Varying a minibinder against a plant methionine sulfoxide reductase

The target is peptide-methionine (R)-S-oxide reductase from a flowering plant, an enzyme that repairs oxidized methionine.

Target sequence: MAAAGSVQKTDEEWRAILSPEQFRILREKGTELKFTGEYDKFFDEGVYKCAGCGTPLYKSATKFNSGCGWPAFFEGLPGAINRTPDPDGRRTEITCAACGGHLGHVFKGEGFKTPTDERHCVNSVSIKFVSGN

Starting minibinder, 83 residues: NRRMEDLERAYKILYRVVEEGAELSEEDRDVLRRAGPFHLEEMRESMSEYKESYARSGNLEKARATEELMREVAKLGEEGRRQ

A model of the two together, with the target as the first chain:
């Protein structure tokens, strides 16, 4: 799909196409309230794309129930997710590789019975589900 | 379990007040009380991010509503710590 860093827009351009909530989360690194997201308890088959730029990020097959109140995925699509340690060193931010949109954080070693033992903890507002294909 | 259901209800109340402009009813306050002081403080901290974001984007009505809700949540948390 899109190459890393291939989607670059100014804050004004993003504000023109994103809802205020999408901007707050994707561009200002906000977090949606737990348990309130559209995809928190959603497990239909399909693909999750970046809500900002449309780049495919996760397949539904990697979504699992973490119980934490946000959508959880154990693996992103190849090349789709960038990881950046937070400035305080405690957590690792995940972003859309194409546009830099904030998705959430990734955690390792929590002991979930998944192939990667990783939890991509993702804001529903940062992604958009597309059924099938 | 019942405790997790109460916690989920509490966060949905916060969403309705902040995002939809709902009023906080006495029944809503009872749900929030059942969440307990630890979870109420987590909720208040989450709402602080909401308030700052709304203020930056110029949505002063939602920022004010969020701040008022934070004060109500702090009050309920203080009640629980005295028990």
């Amino acid at each position: 799909m899109a190459a890393a860093g291939s989607v670059q827009k100014t804050d004004e351009e993003w504000r023109a196409i994103l809802s205020p909530e999408q901007f707050r989360i994707l561009r200002e690194k906000g977090t949606e309230l737990k348990f309130t997201g559209e995809y928190d308890k959603f497990f239909d088959e399909g693909v999750y794309k970046c809500a900002g730029c449309g780049t495919p990020l996760y397949k539904s097959a990697t979504k699992f129930n973490s119980g934490c109140g946000w959508p959880a995925f154990f693996e992103g699509l190849p090349g789709a997710i960038n990881r950046t340690p937070d400035p305080d060193g405690r957590r690792t931010e995940i972003t859309c590789a194409a546009c830099g949109g904030h998705l959430g954080h990734v955690f390792k070693g929590e002991g979930f019975k998944t192939p990667t033992d990783e939890r991509h903890c993702v804001n529903s507002v940062s992604i958009k589900f597309v059924s099938g294909n | 379990n019942r405790r997790m259901e109460d916690l989920e209800r509490a966060y949905k109340i916060l969403y309705r007040v902040v995002e939809e402009g709902a009023e906080l009813s006495e029944e809503d306050r009872d749900v929030l009380r059942r969440a307990g002081p630890f979870h109420l403080e987590e909720m208040r901290e989450s709402m602080s991010e909401y308030k700052e974001s709304y203020a930056r984007s110029g949505n002063l009505e939602k920022a004010r509503a969020t701040e008022e809700l934070m004060r109500e949540v702090a009050k309920l948390g203080e009640e629980g710590r005295r028990q």

The site centers on a target loop running from K29 to T36, where hydrophobic L33 and F35 flank K34, and an adjacent helix carrying E21, R24 and E28. The binder meets it with its first two helices. All structures and effects here are computational, with each verdict set by a modelled interface score rather than an experiment. Each round mutates the working design, the best so far, and is compared with it.

Round 1: what does E8L do in the binder's first helix?

Prediction: it binds far worse, and is dropped. E8 rests against target F35 and forms a salt bridge with target K41. Leucine cannot pair with a charge, but the mutant has no reliably modelled placement, so the cause remains uncertain.

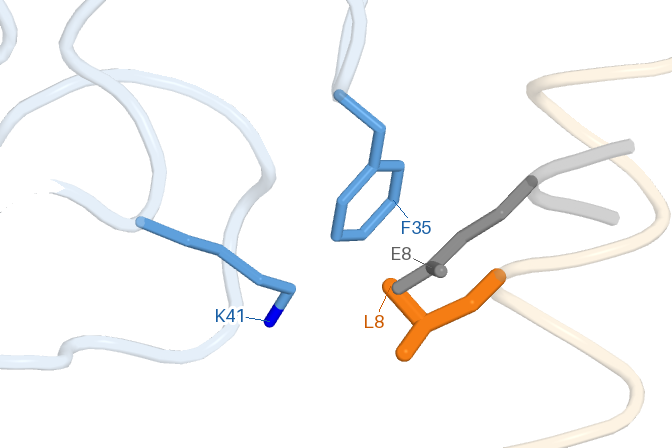
E8L beside target F35 and K41, with the old side chain gray, the new one orange and target residues blue. Dashes in these pictures mark polar contacts in a single prediction; the discussion ignores those that don't recur across predictions.

Round 2: how does Y54H fare in the second helix?

Prediction: a much stronger binder is expected, and it becomes the working design. Tyrosine makes no consistent contact, whereas histidine lies against target R24. Binder S57 also gains contact with R24 and a hydrogen bond to target E28. The smaller ring may let this end of the helix settle against the target.

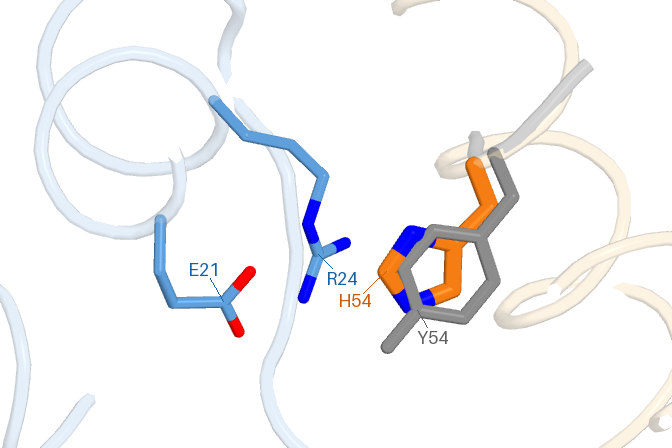
Y54H near target E21 and R24, with the old binder superimposed on the new pose.

Round 3: what about H54F at the same position?

Prediction: binding is impaired, so histidine stays. Phenylalanine still meets target R24, and binder Y50 gains contact with it too. With both tyrosine and phenylalanine behind histidine, a compact polar ring seems to suit this charged patch.

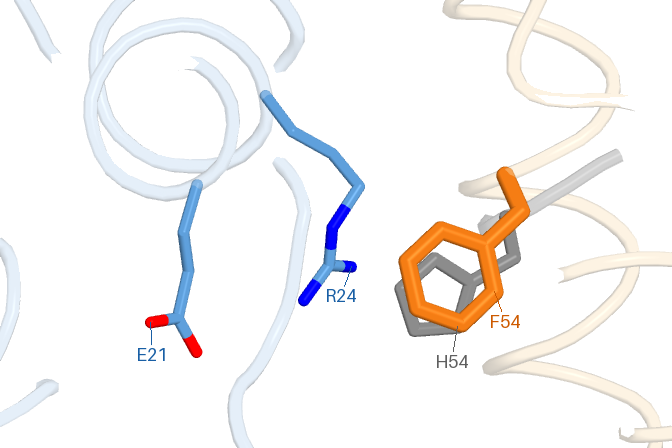
H54F with target E21 and R24.

Round 4: does E49S in the second helix change anything?

Prediction: binding is about the same, and E49 stays. Serine gives up a salt bridge to target R91, and binder Y11 loses target L33. Binder E8 nears the like-charged target D40, while binder E42 gains a possibly compensating salt bridge to target K34.

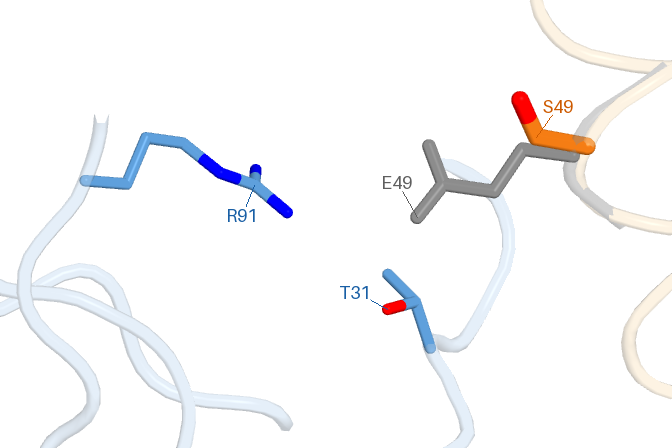
E49S with target T31 and R91.

Round 5: what follows from Y15F in the first helix?

Prediction: the two are level by the score, and Y15 remains. Either ring sits against target T36, suggesting that the hydroxyl adds little.

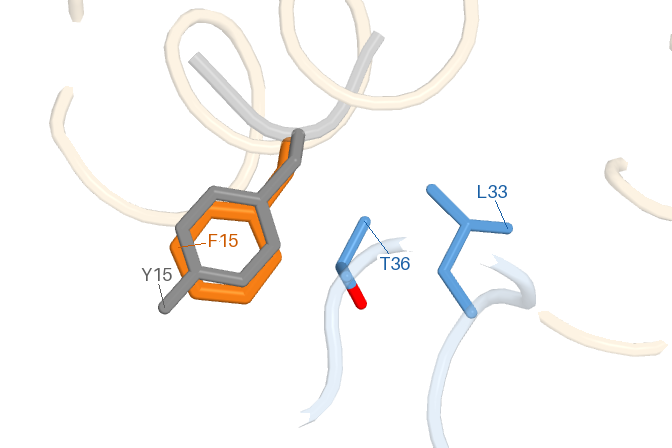
Y15F beside target L33 and T36.

Round 6: how does the first helix take Y11E?

Prediction: a much weaker binder is expected, so Y11 stays. Tyrosine spans target L33, K34 and F35. Glutamate keeps only F35 and pairs with target K41, while binder L7 and E8 lose F35 and E8 loses its salt bridge. New contacts from binder H39 and S46 to the target loop apparently cannot replace the packing around the broad aromatic ring.

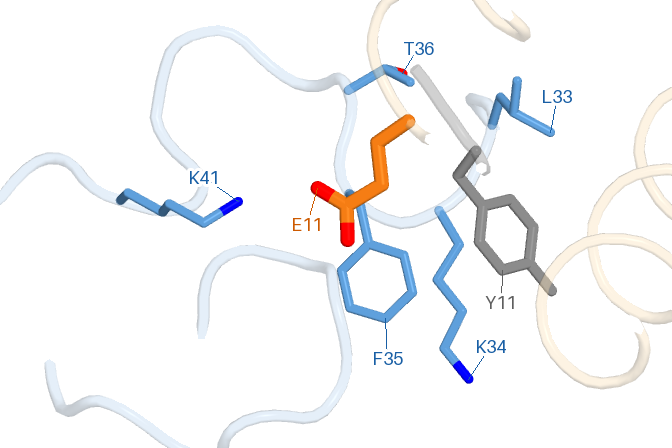
Y11E among target L33, K34, F35, T36 and K41.

Round 7: what happens with E8P?

Prediction: binding is essentially unchanged, and E8 is retained. Proline keeps the contact with target F35 without the salt bridge to target K41. Losing that bridge is therefore unlikely to explain the leucine result alone, although that mutation was made in an earlier design.

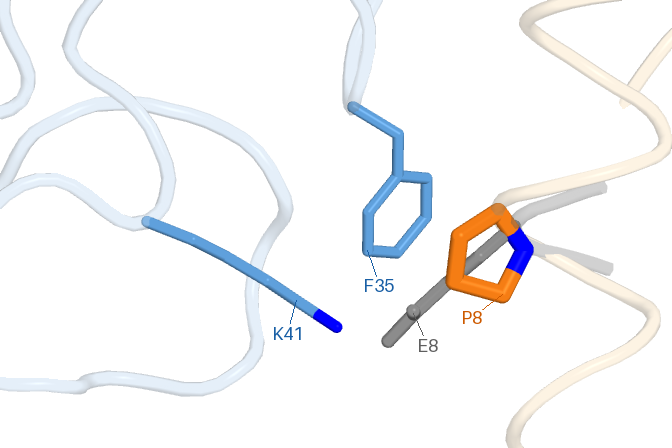
E8P with target F35 and K41.

Round 8: does K51R in the second helix matter?

Prediction: the score hardly moves, and K51 stays. Both side chains are positive, and neither makes lasting contact with the target.

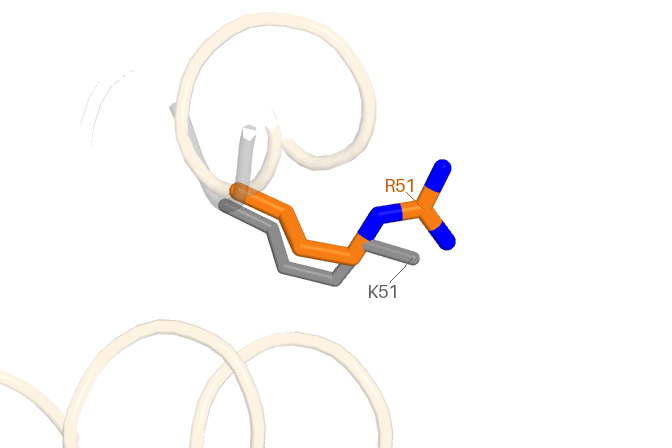
K51R, with no target residue near enough to draw.

Round 9: what does P37G+E42D do in the second helix?

Prediction: the pair improves binding, and both mutations enter the working design. Position 37 has no stable target contact before or after. D42 forms a salt bridge to target K34 that the longer glutamate lacked. Binder E49 also gains contact with target T31, and binder S53 hydrogen bonds to the T31 backbone. The charge pair or a more flexible backbone could help, but neither mutation is tested alone.

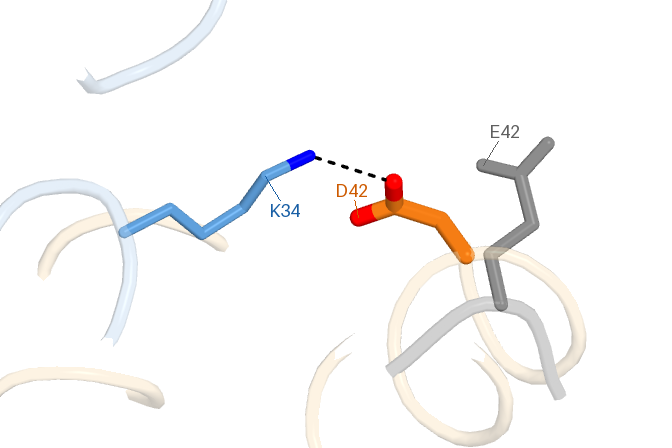
E42D beside target K34.

Round 10: how does M4R fare early in the first helix?

Prediction: it binds about as well, and M4 is kept. Arginine preserves the contact with target F35 and adds a hydrogen bond to the backbone of target G67, with no evident benefit.

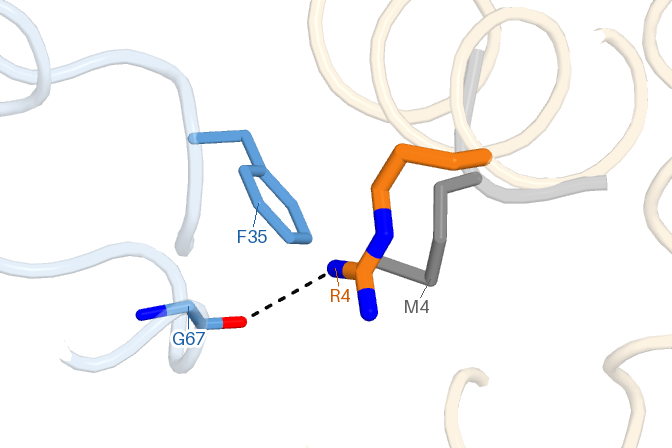
M4R with target F35 and G67.

Round 11: what comes of S46N in the second helix?

Prediction: it is superior by the score and is carried forward. Serine touches only target K34. Asparagine reaches target L33, K34 and W70 and hydrogen bonds to the K34 backbone, although binder S53 loses its bond to target T31. The longer amide seems well sized to fill this space while pairing with the loop's polar backbone.

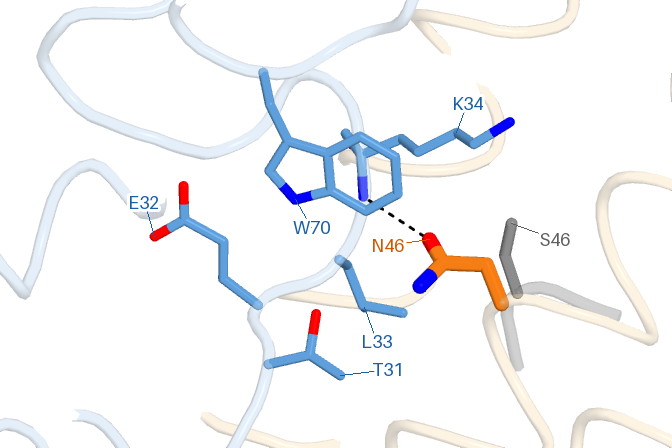
S46N among target T31, E32, L33, K34 and W70.

Round 12: what is the effect of M4L?

Prediction: no real change in binding, so methionine remains. M4 now only grazes target F35 and G67. Leucine sits more fully against F35, while binder R56 loses its hydrogen bond to the backbone of target K29. Position 4 appears tolerant.

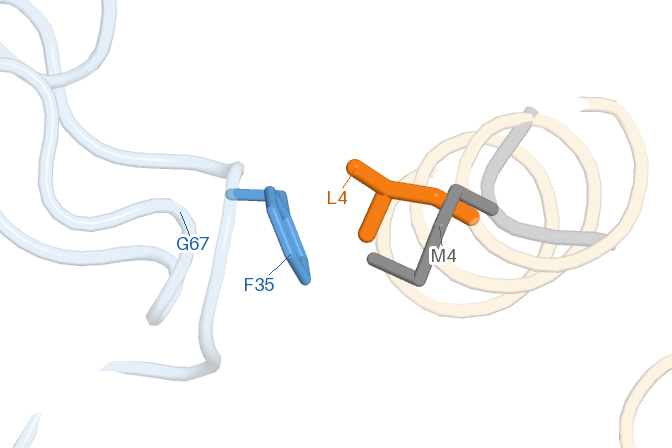
M4L beside target F35 and G67.

Round 13: how does L14W fare in the first helix?

Prediction: it greatly impairs binding and is discarded. Both side chains merely brush target L33, but binder N46 loses its contacts with target L33 and K34, including the backbone hydrogen bond. The bulky tryptophan may disturb how the helices sit against the loop.

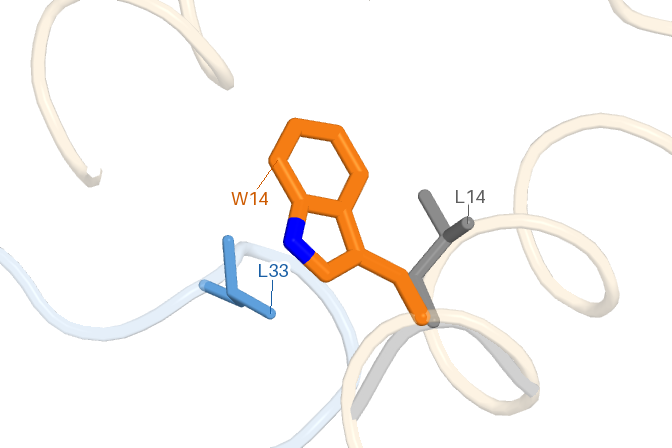
L14W near target L33.

Round 14: what about N59H, in the loop after the second helix?

Prediction: comparable binding is expected, and N59 stays. Histidine turns a glancing contact with target R24 into a fuller one, which seems to count for little here.

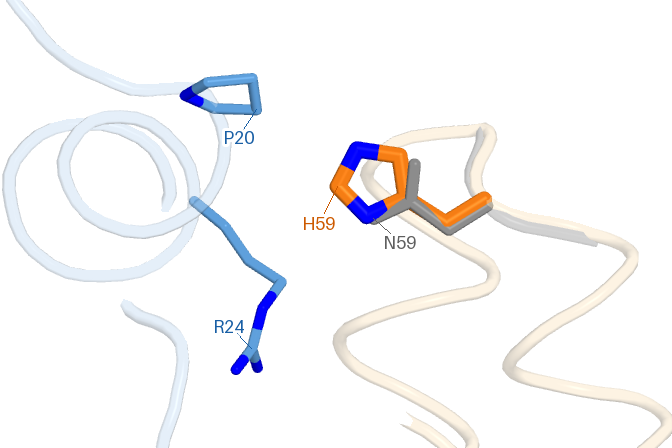
N59H with target P20 and R24.

Round 15: what does S53N do in the second helix?

Prediction: it binds worse, so serine is retained. S53 hydrogen bonds to target R24. Asparagine instead lies against target G30, and binder R56 loses its bond to the target K29 backbone. The short hydroxyl probably fits this polar network more easily.

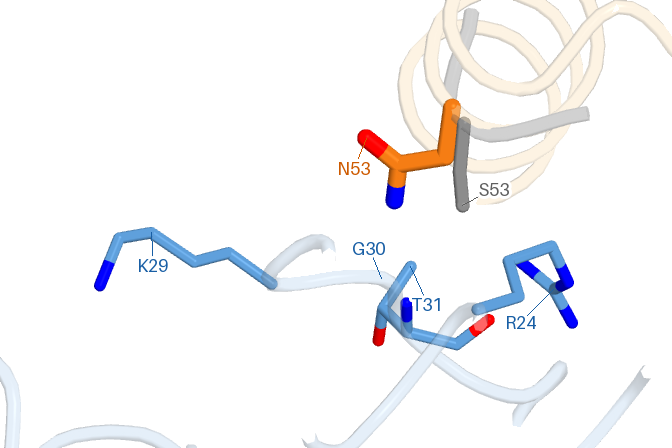
S53N among target R24, K29, G30 and T31.

Round 16: does Y50I, one turn away, make a difference?

Prediction: it is roughly equal by the score, and Y50 stays. Isoleucine covers target T31, E32 and L33 as tyrosine does, so a ring seems optional. Elsewhere, binder Y15 gains target L33, binder N46 loses packing against target K34, and binder E19 no longer sits near the like-charged target E21.

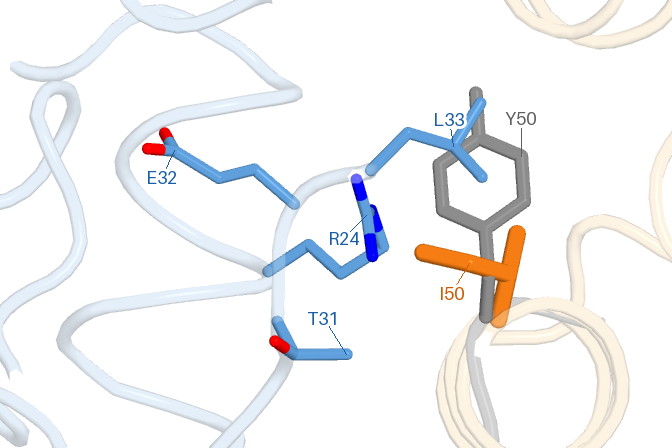
Y50I with target R24, T31, E32 and L33.

Round 17: how does S57W fare near the end of the second helix?

Prediction: it is far inferior by the score and is not kept. Tryptophan touches target F23, R24 and E28 but forfeits serine's hydrogen bond to E28. Binder R56 also loses its bond to target K29. Bulk apparently cannot replace these polar links, even with binder E19 no longer close to target E21.

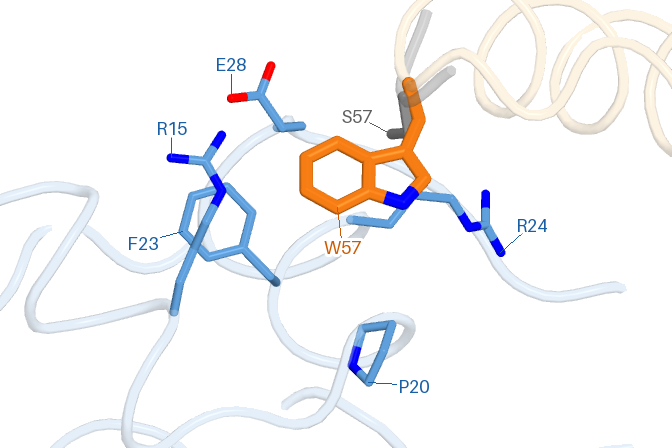
S57W among target R15, P20, F23, R24 and E28.

Round 18: what happens with E49L?

Prediction: a weaker binder is expected, and glutamate remains. Leucine loses the salt bridge to target R91 and only skims target T31, while binder R56 loses its bond to target K29. Serine shed the same bridge without penalty in an earlier design, so the trouble may be a greasy side chain in polar surroundings.

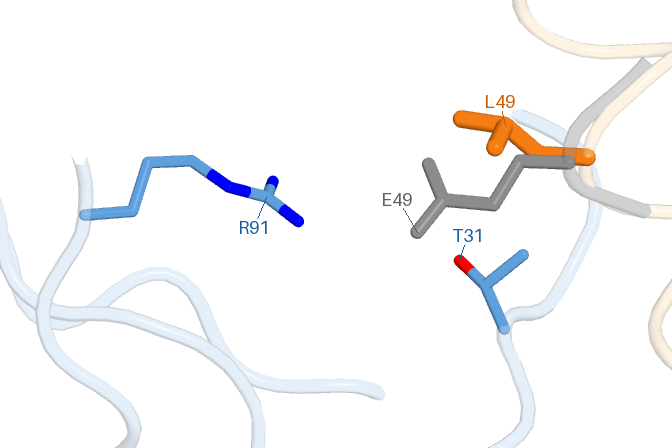
E49L with target T31 and R91.

The best design carries P37G+E42D+S46N+Y54H and is predicted to bind far better than the start, with a confidently modelled interface.

Its sequence: NRRMEDLERAYKILYRVVEEGAELSEEDRDVLRRAGGFHLEDMRENMSEYKESHARSGNLEKARATEELMREVAKLGEEGRRQ

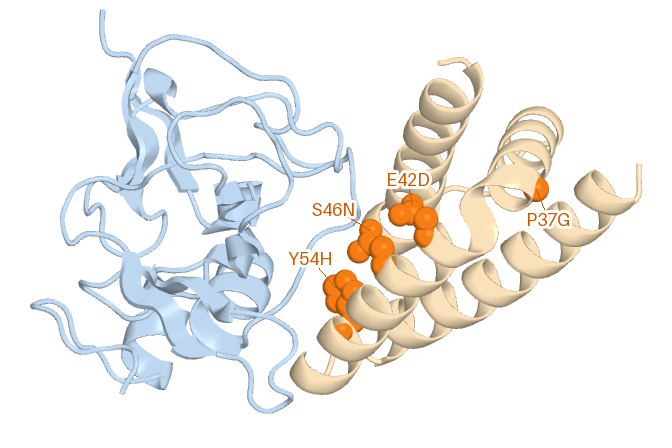
The whole final complex, with the target pale blue, the binder pale orange and side chains that differ from the start as orange spheres.

Against the target's L33 to F35 stretch, the predictions favor a broad aromatic side chain at binder position 11, supported by L7, and an asparagine at 46 that reaches the loop backbone. Aspartate at 42, facing target K34, is favored together with glycine at 37. Around target R24 and E28, they favor compact polar residues: serines at binder positions 53 and 57 and histidine at 54.

Binder positions 4, 15, 50, 51 and 59 tolerate the substitutions tried, and 49 accepts glutamate or serine. The predictions argue against tryptophan at 14 or 57, glutamate at 11, leucine at 8 or 49, asparagine at 53 and the larger rings at 54.